# Computed mutations in a minibinder against L-threonylcarbamoyladenylate synthase

The target is L-threonylcarbamoyladenylate synthase from a Marinimicrobia bacterium, and the binder is a 65-residue minibinder.

Target sequence: MNDIIKNWKATDSVSISCSILEEGGVIVYPTDTIYGFGCDATNEHAIKKINLIKRRQTPISVMAPSGTNIQNWLNVEKKHKNRILKKVFSSDTYIVPIKNNIVSKLILGDDRSLGIRKPNHQFCTQLSAIYPNPITTTSVNRTGEPSLKDPKLIYQKFKGEIDLIIEDGTLNNKGSKIYKYDRGKFICLRS

Starting design, the first incumbent: DEDEKKYKNYKKNKRKMFETFKKAKKEFEEDPDAKPGETISVLLELKDGDGKVLAVVEVVMVKKN

Backbone model:
């Protein structure tokens, strides 16, 4: 029945997630706040699946990668890069201008900015250390509905539309804060 | 420039690491002697753009039915 649900501590949770992402699949996975939809952020077919699931075509954030800083992603003045890097690795979401060819244009804002977040969850750390491309993160819901917190409810709602649920029980926290970079300053969009 | 070169090397190294994982996974899936529930571990080197090993990451796979 729940053959696509796997606990995040299961011994093969990361390896299975990597395989599904590489094939263009969609996973649900835990963060330190809420569950997120994940796909390979360079795979436009997979991104379109998430857009269909959410019933809206909106900008989508990604997890910050493990093992490198994102200095090369940033399309901002050099004097601001260090401060942006520190912010991005602080768990909240930061929308920043980026260079071409980092992720699909389908997930960028109109000003070619990208939301970036480092979730404070060991599954996210392990997955992003192994998987070679950026991975999306966006709330598990249809657009306009509350995000789902319980993996059993996520399964019942989305079981025909997603390939895997990595679960860490019920996640009851608020979604991350969202800040946007604007000419040297960060503007809070969601606290 | 130097930052672009380091990032390209990082991406190349991470792709090589991921190909090592995929090769090990394929070999394990195709192993006629591996039984359902059996596991293997693959040790992967996470490298930066200079080739420095930042961490060794263990990835575990389980043989399916």
């Amino acid at each position: 029945m729940n053959d696509i649900i796997k606990n995040w501590k299961a011994t093969d949770s990361v390896s299975i997630s990597c395989s599904i992402l590489e094939e263009g699949g969609v996973i649900v996975y835990p963060t330190d706040t809420i569950y997120g939809f994940g796909c390979d952020a360079t795979n436009e077919h997979a991104i379109k699946k998430i857009n269909l699931i959410k019933r809206r075509q909106t900008p989508i954030s990604v997890m910050a990668p493990s093992g490198t800083n994102i200095q090369n992603w940033l399309n901002v003045e050099k004097k601001h890069k260090n401060r942006i890097l520190k912010k991005v690795f602080s768990s909240d979401t930061y929308i920043v201008p980026i260079k071409n060819n980092i992720v699909s244009k389908l997930i960028l804002g109109d000003d070619r900015s990208l939301g970036i977040r480092k979730p404070n969850h060991q599954f996210c750390t392990q997955l992003s250390a192994i998987y070679p491309n950026p991975i999306t993160t966006t709330s598990v819901n249809r657009t306009g509905e509350p995000s789902l917190k319980d993996p059993k409810l996520i399964y019942q709602k989305f079981k025909g539309e997603i390939d895997l649920i990595i679960e860490d029980g019920t996640l009851n926290n608020k979604g991350s804060k969202i800040y946007k970079y604007d000419r040297g300053k960060f503007i809070c969009l969601r606290s | 420039d130097e930052d672009e070169k380091k990032y390209k090397n990082y991406k190349k190294n991470k792709r090589k690491m991921f190909e090592t994982f995929k090769k090990a996974k394929k070999e394990f899936e195709e192993d006629p002697d591996a039984k359902p529930g059996e596991t293997i571990s693959v040790l992967l080197e996470l490298k930066d753009g200079d080739g420095k090993v930042l961490a060794v990451v263990e990835v575990v796979m389980v043989k399916k039915n």

Structures and outcomes alike are computed, not measured: the verdicts on binding reflect how good each interface is predicted to be, and no experiment stands behind them.

## K14Y

The first design replaces the lysine at position 14, on the binder's helix 1, with tyrosine. It scores far below the starting design, which remains the incumbent. K14 hydrogen-bonds through its side chain to the backbone of the target's S128 and Y131, and lies against the target's A129 and P132. With Y14 the model settles on no reliable pose, so the new contacts are unknown. A likely reason is that tyrosine lacks lysine's long, flexible, charged chain, which serves these backbone partners well.

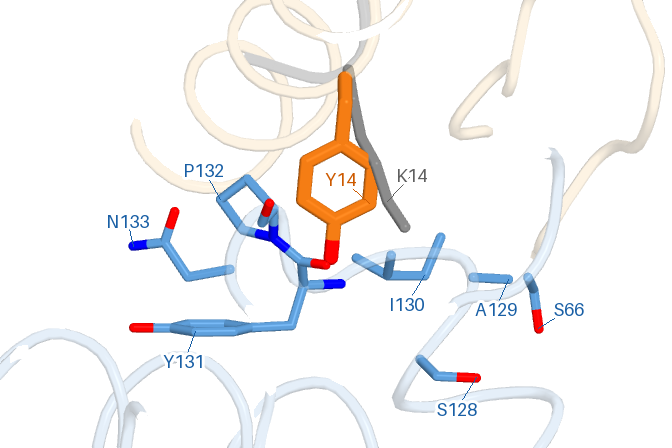
Close-up of K14Y laid onto the earlier design's pose, with the old side chain in gray, the new one in orange and target residues including S128, A129, Y131 and P132 in blue. Only one of the repeated predictions is pictured each time, with dashes for its possible hydrogen bonds; the text counts only contacts that most of the models share.

## R15S/K25H

Two helix 1 mutations come together here: arginine 15 becomes serine and lysine 25 becomes histidine. Predicted binding is far weaker, and the incumbent stays. Neither original residue does much at the interface: R15 just grazes the target's P132, and K25 just grazes the target's S19. The variant has no dependable pose, and such slight contacts do not account for so large a drop. Both mutations shorten a basic side chain, which may matter, but the pair cannot be separated.

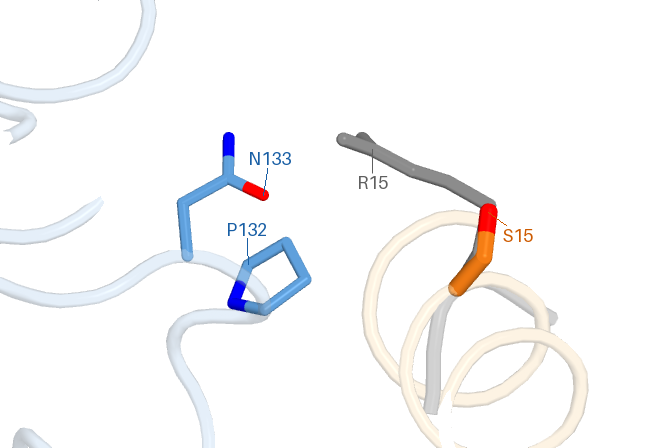
Close-up of R15S laid onto the earlier design's pose, near the target's P132 and N133.

## K25L

Position 25 now changes alone, from lysine to leucine. The mutation is predicted to impair binding severely, so the incumbent is unchanged. K25 has only a marginal contact with the target's S19, and the leucine variant yields no trustworthy pose in which to look for a replacement. Leucine removes the positive charge and offers a greasy side chain to a polar serine, a plausible mismatch, although the faint original contact explains little of the size of the loss.

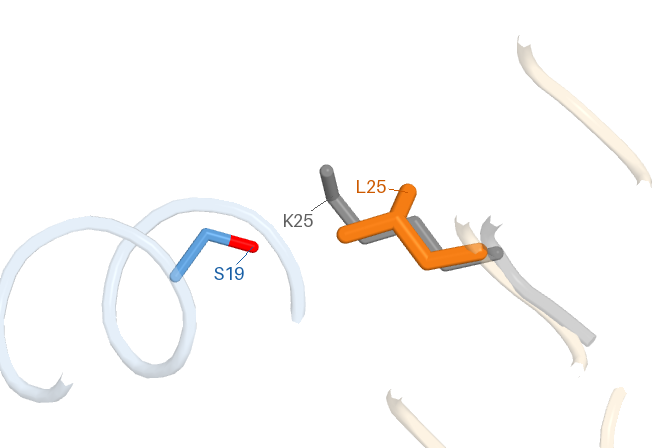
Close-up of K25L laid onto the earlier design's pose, with the target's S19.

## D3P/K22L

Aspartate 3, near the start of helix 1, becomes proline, and lysine 22, further along the same helix, becomes leucine. This design falls far below the incumbent, which is kept. D3 hydrogen-bonds to the target's Q71, while K22 forms a salt bridge with the target's E22. Neither replacement side chain can supply those polar interactions, which probably contributes to the loss. The model gives no reliable pose, and the shares of the two mutations remain unknown.

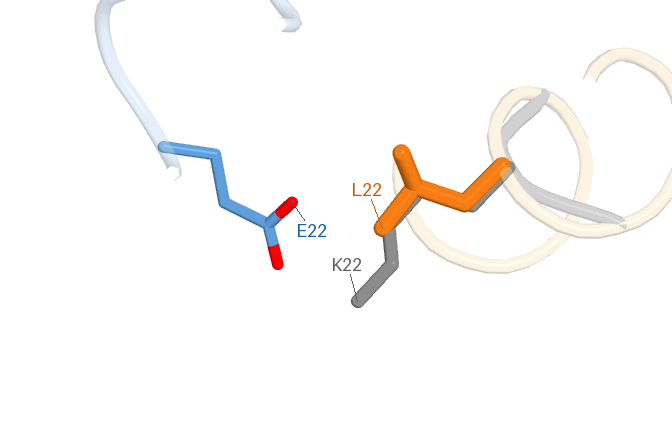
Close-up of K22L laid onto the earlier design's pose, with the target's E22.

## R15K/E58K

Arginine 15 on helix 1 and glutamate 58 on strand 2 both become lysine. The pair is predicted to improve binding, and this design becomes the incumbent. At position 15, lysine keeps the positive charge and the same marginal touch on the target's P132. At position 58, neither glutamate nor lysine holds a steady contact with the target. The listed contacts therefore do not explain the gain, nor do they show which mutation is responsible.

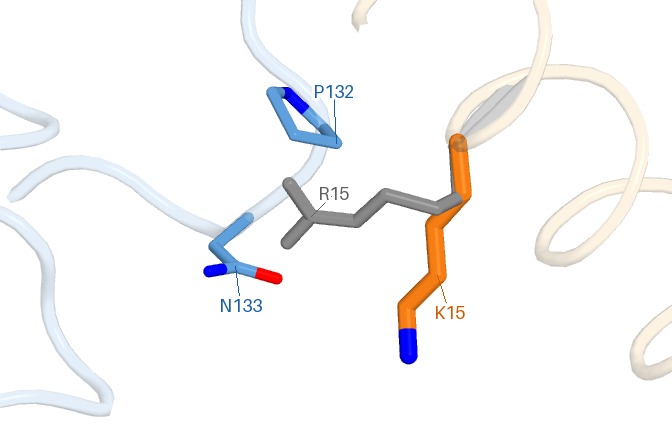
Close-up of R15K, with the target's P132 and N133.

## F21M/K22N

Two neighbors on helix 1 change: phenylalanine 21 to methionine, and lysine 22 to asparagine. Predicted binding drops a long way, leaving the incumbent in place. F21 rests against the target's S15 and C18, and K22 pairs with the target's E22 in a salt bridge. Asparagine carries no charge to answer that glutamate, a likely part of the problem. Methionine is still nonpolar but loses the aromatic ring. No confident placement is available for either new side chain, and their effects cannot be told apart.

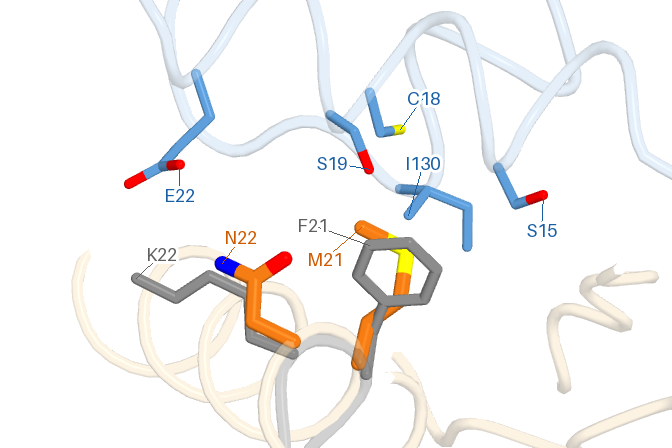
Close-up of F21M and K22N laid onto the earlier design's pose, with the target's S15, C18 and E22 among the residues drawn.

## E4D

Glutamate 4, near the start of helix 1, is shortened to aspartate. The design scores above the incumbent and replaces it. E4 skims the target's N72 and K99; D4 keeps only the light touch on N72. Elsewhere, the binder's K25 now makes a fuller contact with the target's S19. The acidic charge is preserved, and the better seating of K25 may be part of the benefit, though these small changes leave much of the gain unexplained.

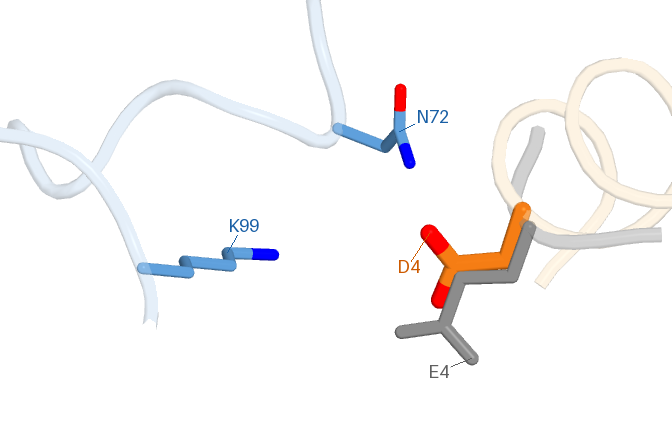
Close-up of E4D, with the target's N72 and K99.

## K47R

On strand 1, lysine 47 becomes arginine. Despite the shared positive charge, the mutation is predicted to diminish binding greatly, and the incumbent stands. K47 has a slight contact with the target's G67, which R47 does not hold steadily. The binder's L44, on the same strand, also loses its contact with the target's I130. Arginine's bulkier head group may fit less well here, but the lost contacts seem too few to explain the large decline.

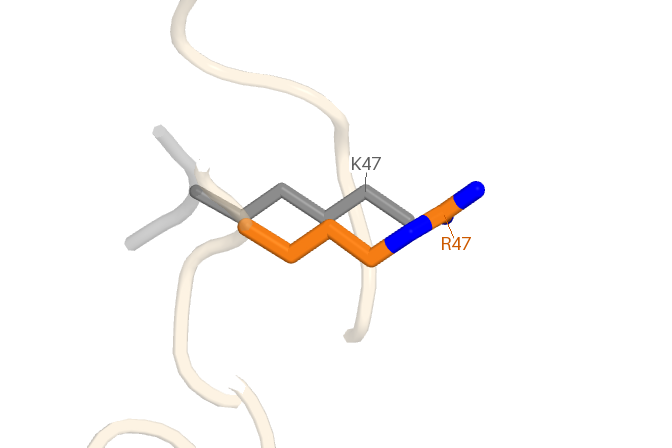
Close-up of K47R, where no target residue is close enough to be drawn.

## Y10N/L46F

Tyrosine 10 on helix 1 becomes asparagine, and leucine 46 on strand 1 becomes phenylalanine. The result ranks far below the incumbent, which is retained. Y10 hydrogen-bonds to the backbone of the target's S66 and covers S66, G67 and T68; N10 only brushes the target's N69. F46 keeps L46's contact with A129 and adds I130, and the binder's K14 gains a hydrogen bond to the backbone of A129. Against that, Y7 loses T68, F18 loses I130 and L54 loses G67. The small asparagine probably cannot replace tyrosine's broad aromatic surface, though the paired mutation leaves some doubt.

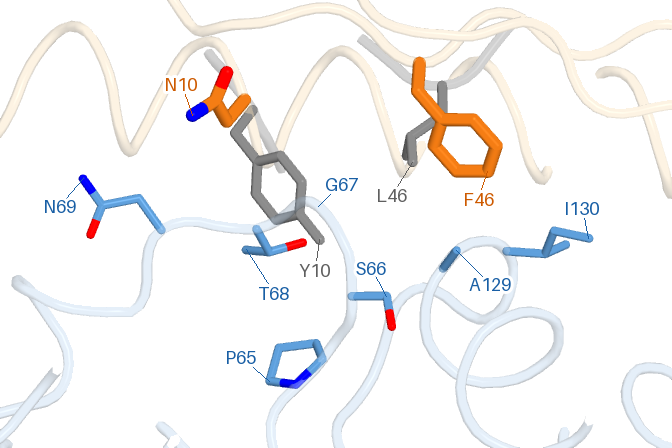
Close-up of Y10N and L46F, with the target's S66, G67, T68, A129 and I130 among the residues drawn.

## Y7F/V42F

Tyrosine 7 on helix 1 and valine 42 on strand 1 both become phenylalanine. Together they are predicted to weaken binding sharply, and the incumbent does not change. Y7 lies against the target's T68, N72 and W73 and hydrogen-bonds to W73; V42 has no steady target contact. Phenylalanine keeps the ring at position 7 but lacks the hydroxyl, so losing that hydrogen bond is a reasonable suspect. The variant's pose is unreliable, and V42F may also contribute.

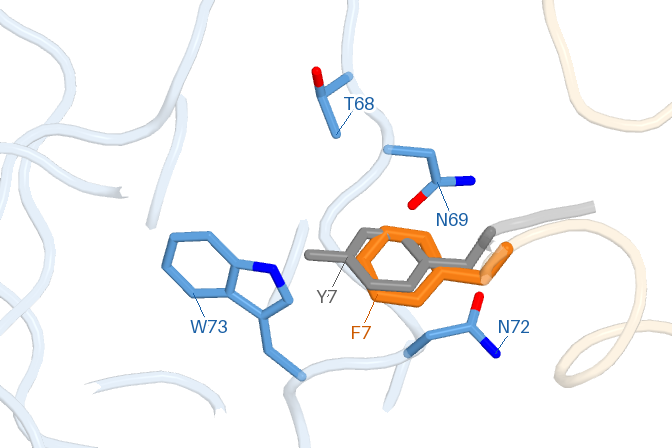
Close-up of Y7F laid onto the earlier design's pose, with the target's T68, N69, N72 and W73.

## L43D/V57L

Leucine 43 on strand 1 becomes aspartate, while valine 57 on strand 2 becomes leucine. Predicted binding is stronger, and this design takes over as the incumbent. Position 43 has no steady contact with the target before or after. V57 touches the target's I130; the larger L57 reaches both A129 and I130. That added nonpolar contact likely helps, even though the binder's L44 gives up its own contact with I130. A contribution from L43D cannot be excluded.

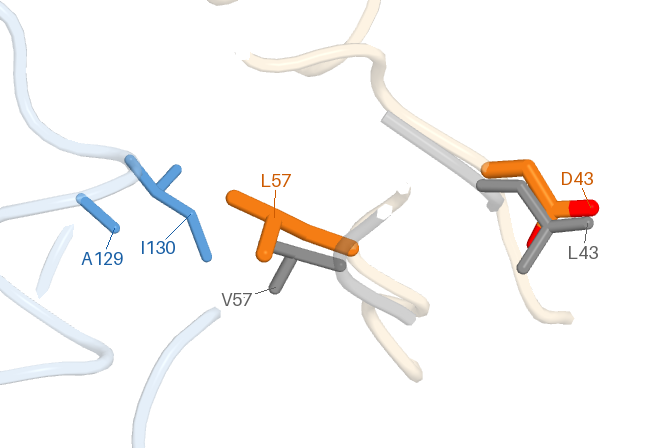
Close-up of V57L and L43D, with the target's A129 and I130.

## A34V/T39S

Alanine 34, in a loop, becomes valine, and threonine 39, on strand 1, becomes serine. The design scores level with the incumbent, which is kept. None of the four side chains involved has a steady contact with the target, which fits the lack of change. The binder's K64 does pick up a contact with the target's I16, but this brings no visible advantage.

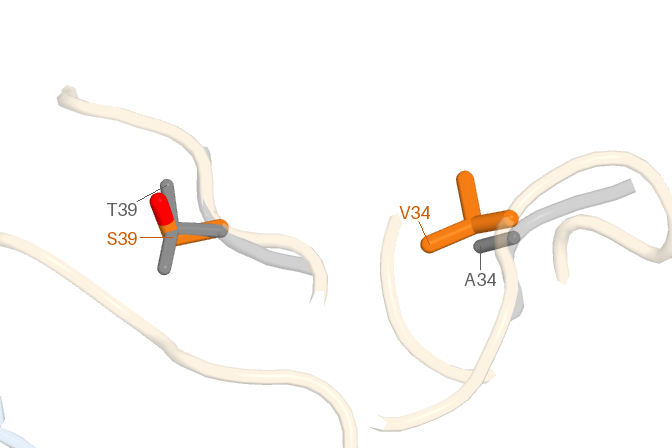
Close-up of A34V and T39S, where no target residue is close enough to be drawn.

## D31N/D33K

Two loop aspartates change, D31 to asparagine and D33 to lysine. Predicted binding is essentially unchanged, so the incumbent remains. Both positions lack steady target contacts with either residue, a likely reason that even a reversal of charge at position 33 has little effect. The binder's Y7 loses its contact with the target's T68, without a noticeable penalty overall.

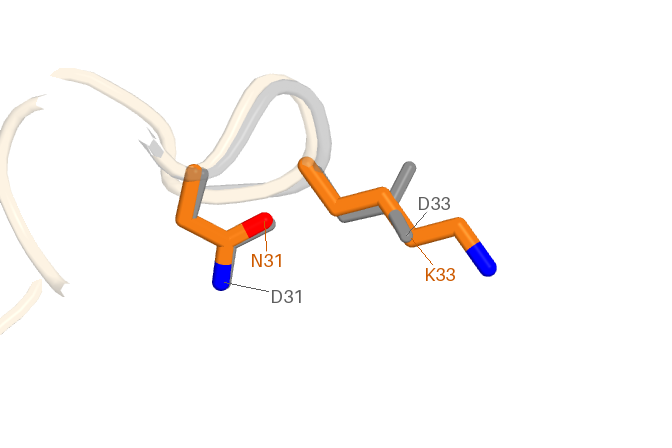
Close-up of D31N and D33K, where no target residue is close enough to be drawn.

## F18W/F21D

Two helix 1 phenylalanines are replaced, F18 by tryptophan and F21 by aspartate. The design ranks far below the incumbent, which holds its place. F18 touches the target's C18, E22, I130, Y131 and P132, while F21 touches S15 and C18. Aspartate swaps a nonpolar ring for a small charged group, and tryptophan may be too large for the space F18 fills. With no dependable pose, neither mutation can be singled out.

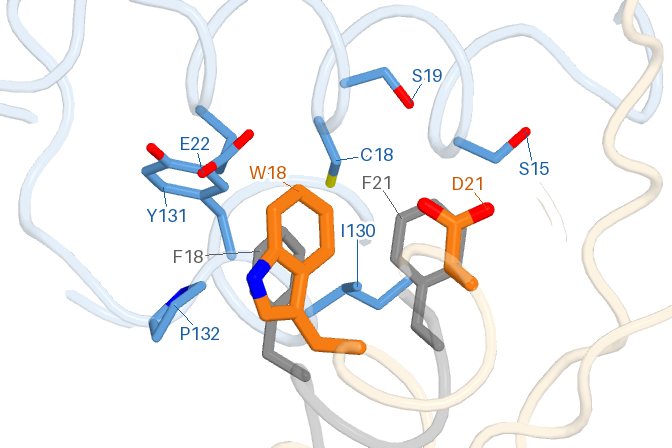
Close-up of F18W and F21D laid onto the earlier design's pose, with the target's S15, C18, E22, I130, Y131 and P132 among the residues drawn.

## I40K

Isoleucine 40, on strand 1, becomes lysine. The mutation leaves the score about where it was, and the incumbent is kept. Neither side chain has a steady contact with the target, so the swap from nonpolar to charged probably goes unnoticed at the interface.

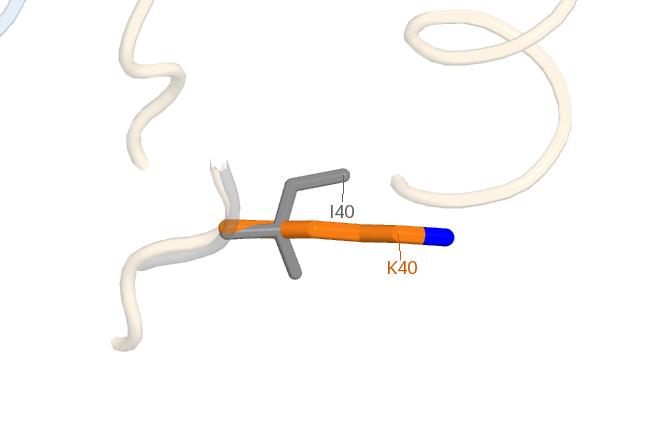
Close-up of I40K, where no target residue is close enough to be drawn.

## The best design

The best design overall is the one that introduced L43D/V57L, which also carries R15K/E58K and E4D. It is predicted to bind far better than the starting design.

Final sequence: DEDDKKYKNYKKNKKKMFETFKKAKKEFEEDPDAKPGETISVDLELKDGDGKVLAVLKVVMVKKN

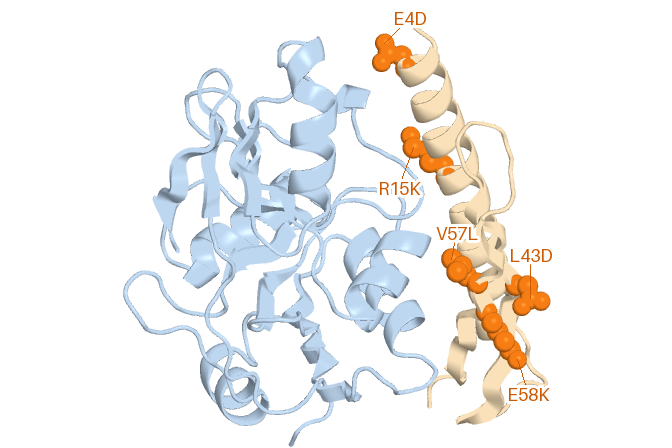
The whole final complex, with the target in pale blue, the binder in pale orange and the side chains that differ from the start as orange spheres.

## What this target wants from a binder

The predictions favor a helix that combines aromatic and basic side chains. Tyrosines at positions 7 and 10 suit the target's 66–73 stretch, offering both ring surface and hydrogen bonds. Phenylalanines at 18 and 21 cover the area around the target's C18, with F18 reaching on to I130 and P132. The replacements tried at these four positions all fare badly, but always in pairs, so the cost of each is uncertain.

Lysine is the favored residue at 14, where it meets backbone groups, and tyrosine alone is a poor substitute. At 22, lysine answers the target's E22; both uncharged replacements accompany large losses, each alongside another mutation. Lysine also looks best at 25, where leucine alone does badly, although the contact with S19 is small.

On strand 2, a nonpolar side chain at 57 suits A129 and I130, and leucine appears to serve better than valine, with the caveat that L43D came with it. V60 adds a backbone hydrogen bond to S15, but was never varied.

The loop and strand positions without target contact, 31, 33, 34, 39 and 40, tolerate the changes tried. Light contact is no guarantee of such freedom: K47R is costly and E4D helpful, for reasons the contacts only partly reveal. The predictions advise against removing the helix's aromatic rings or its lysines at 14, 22 and 25.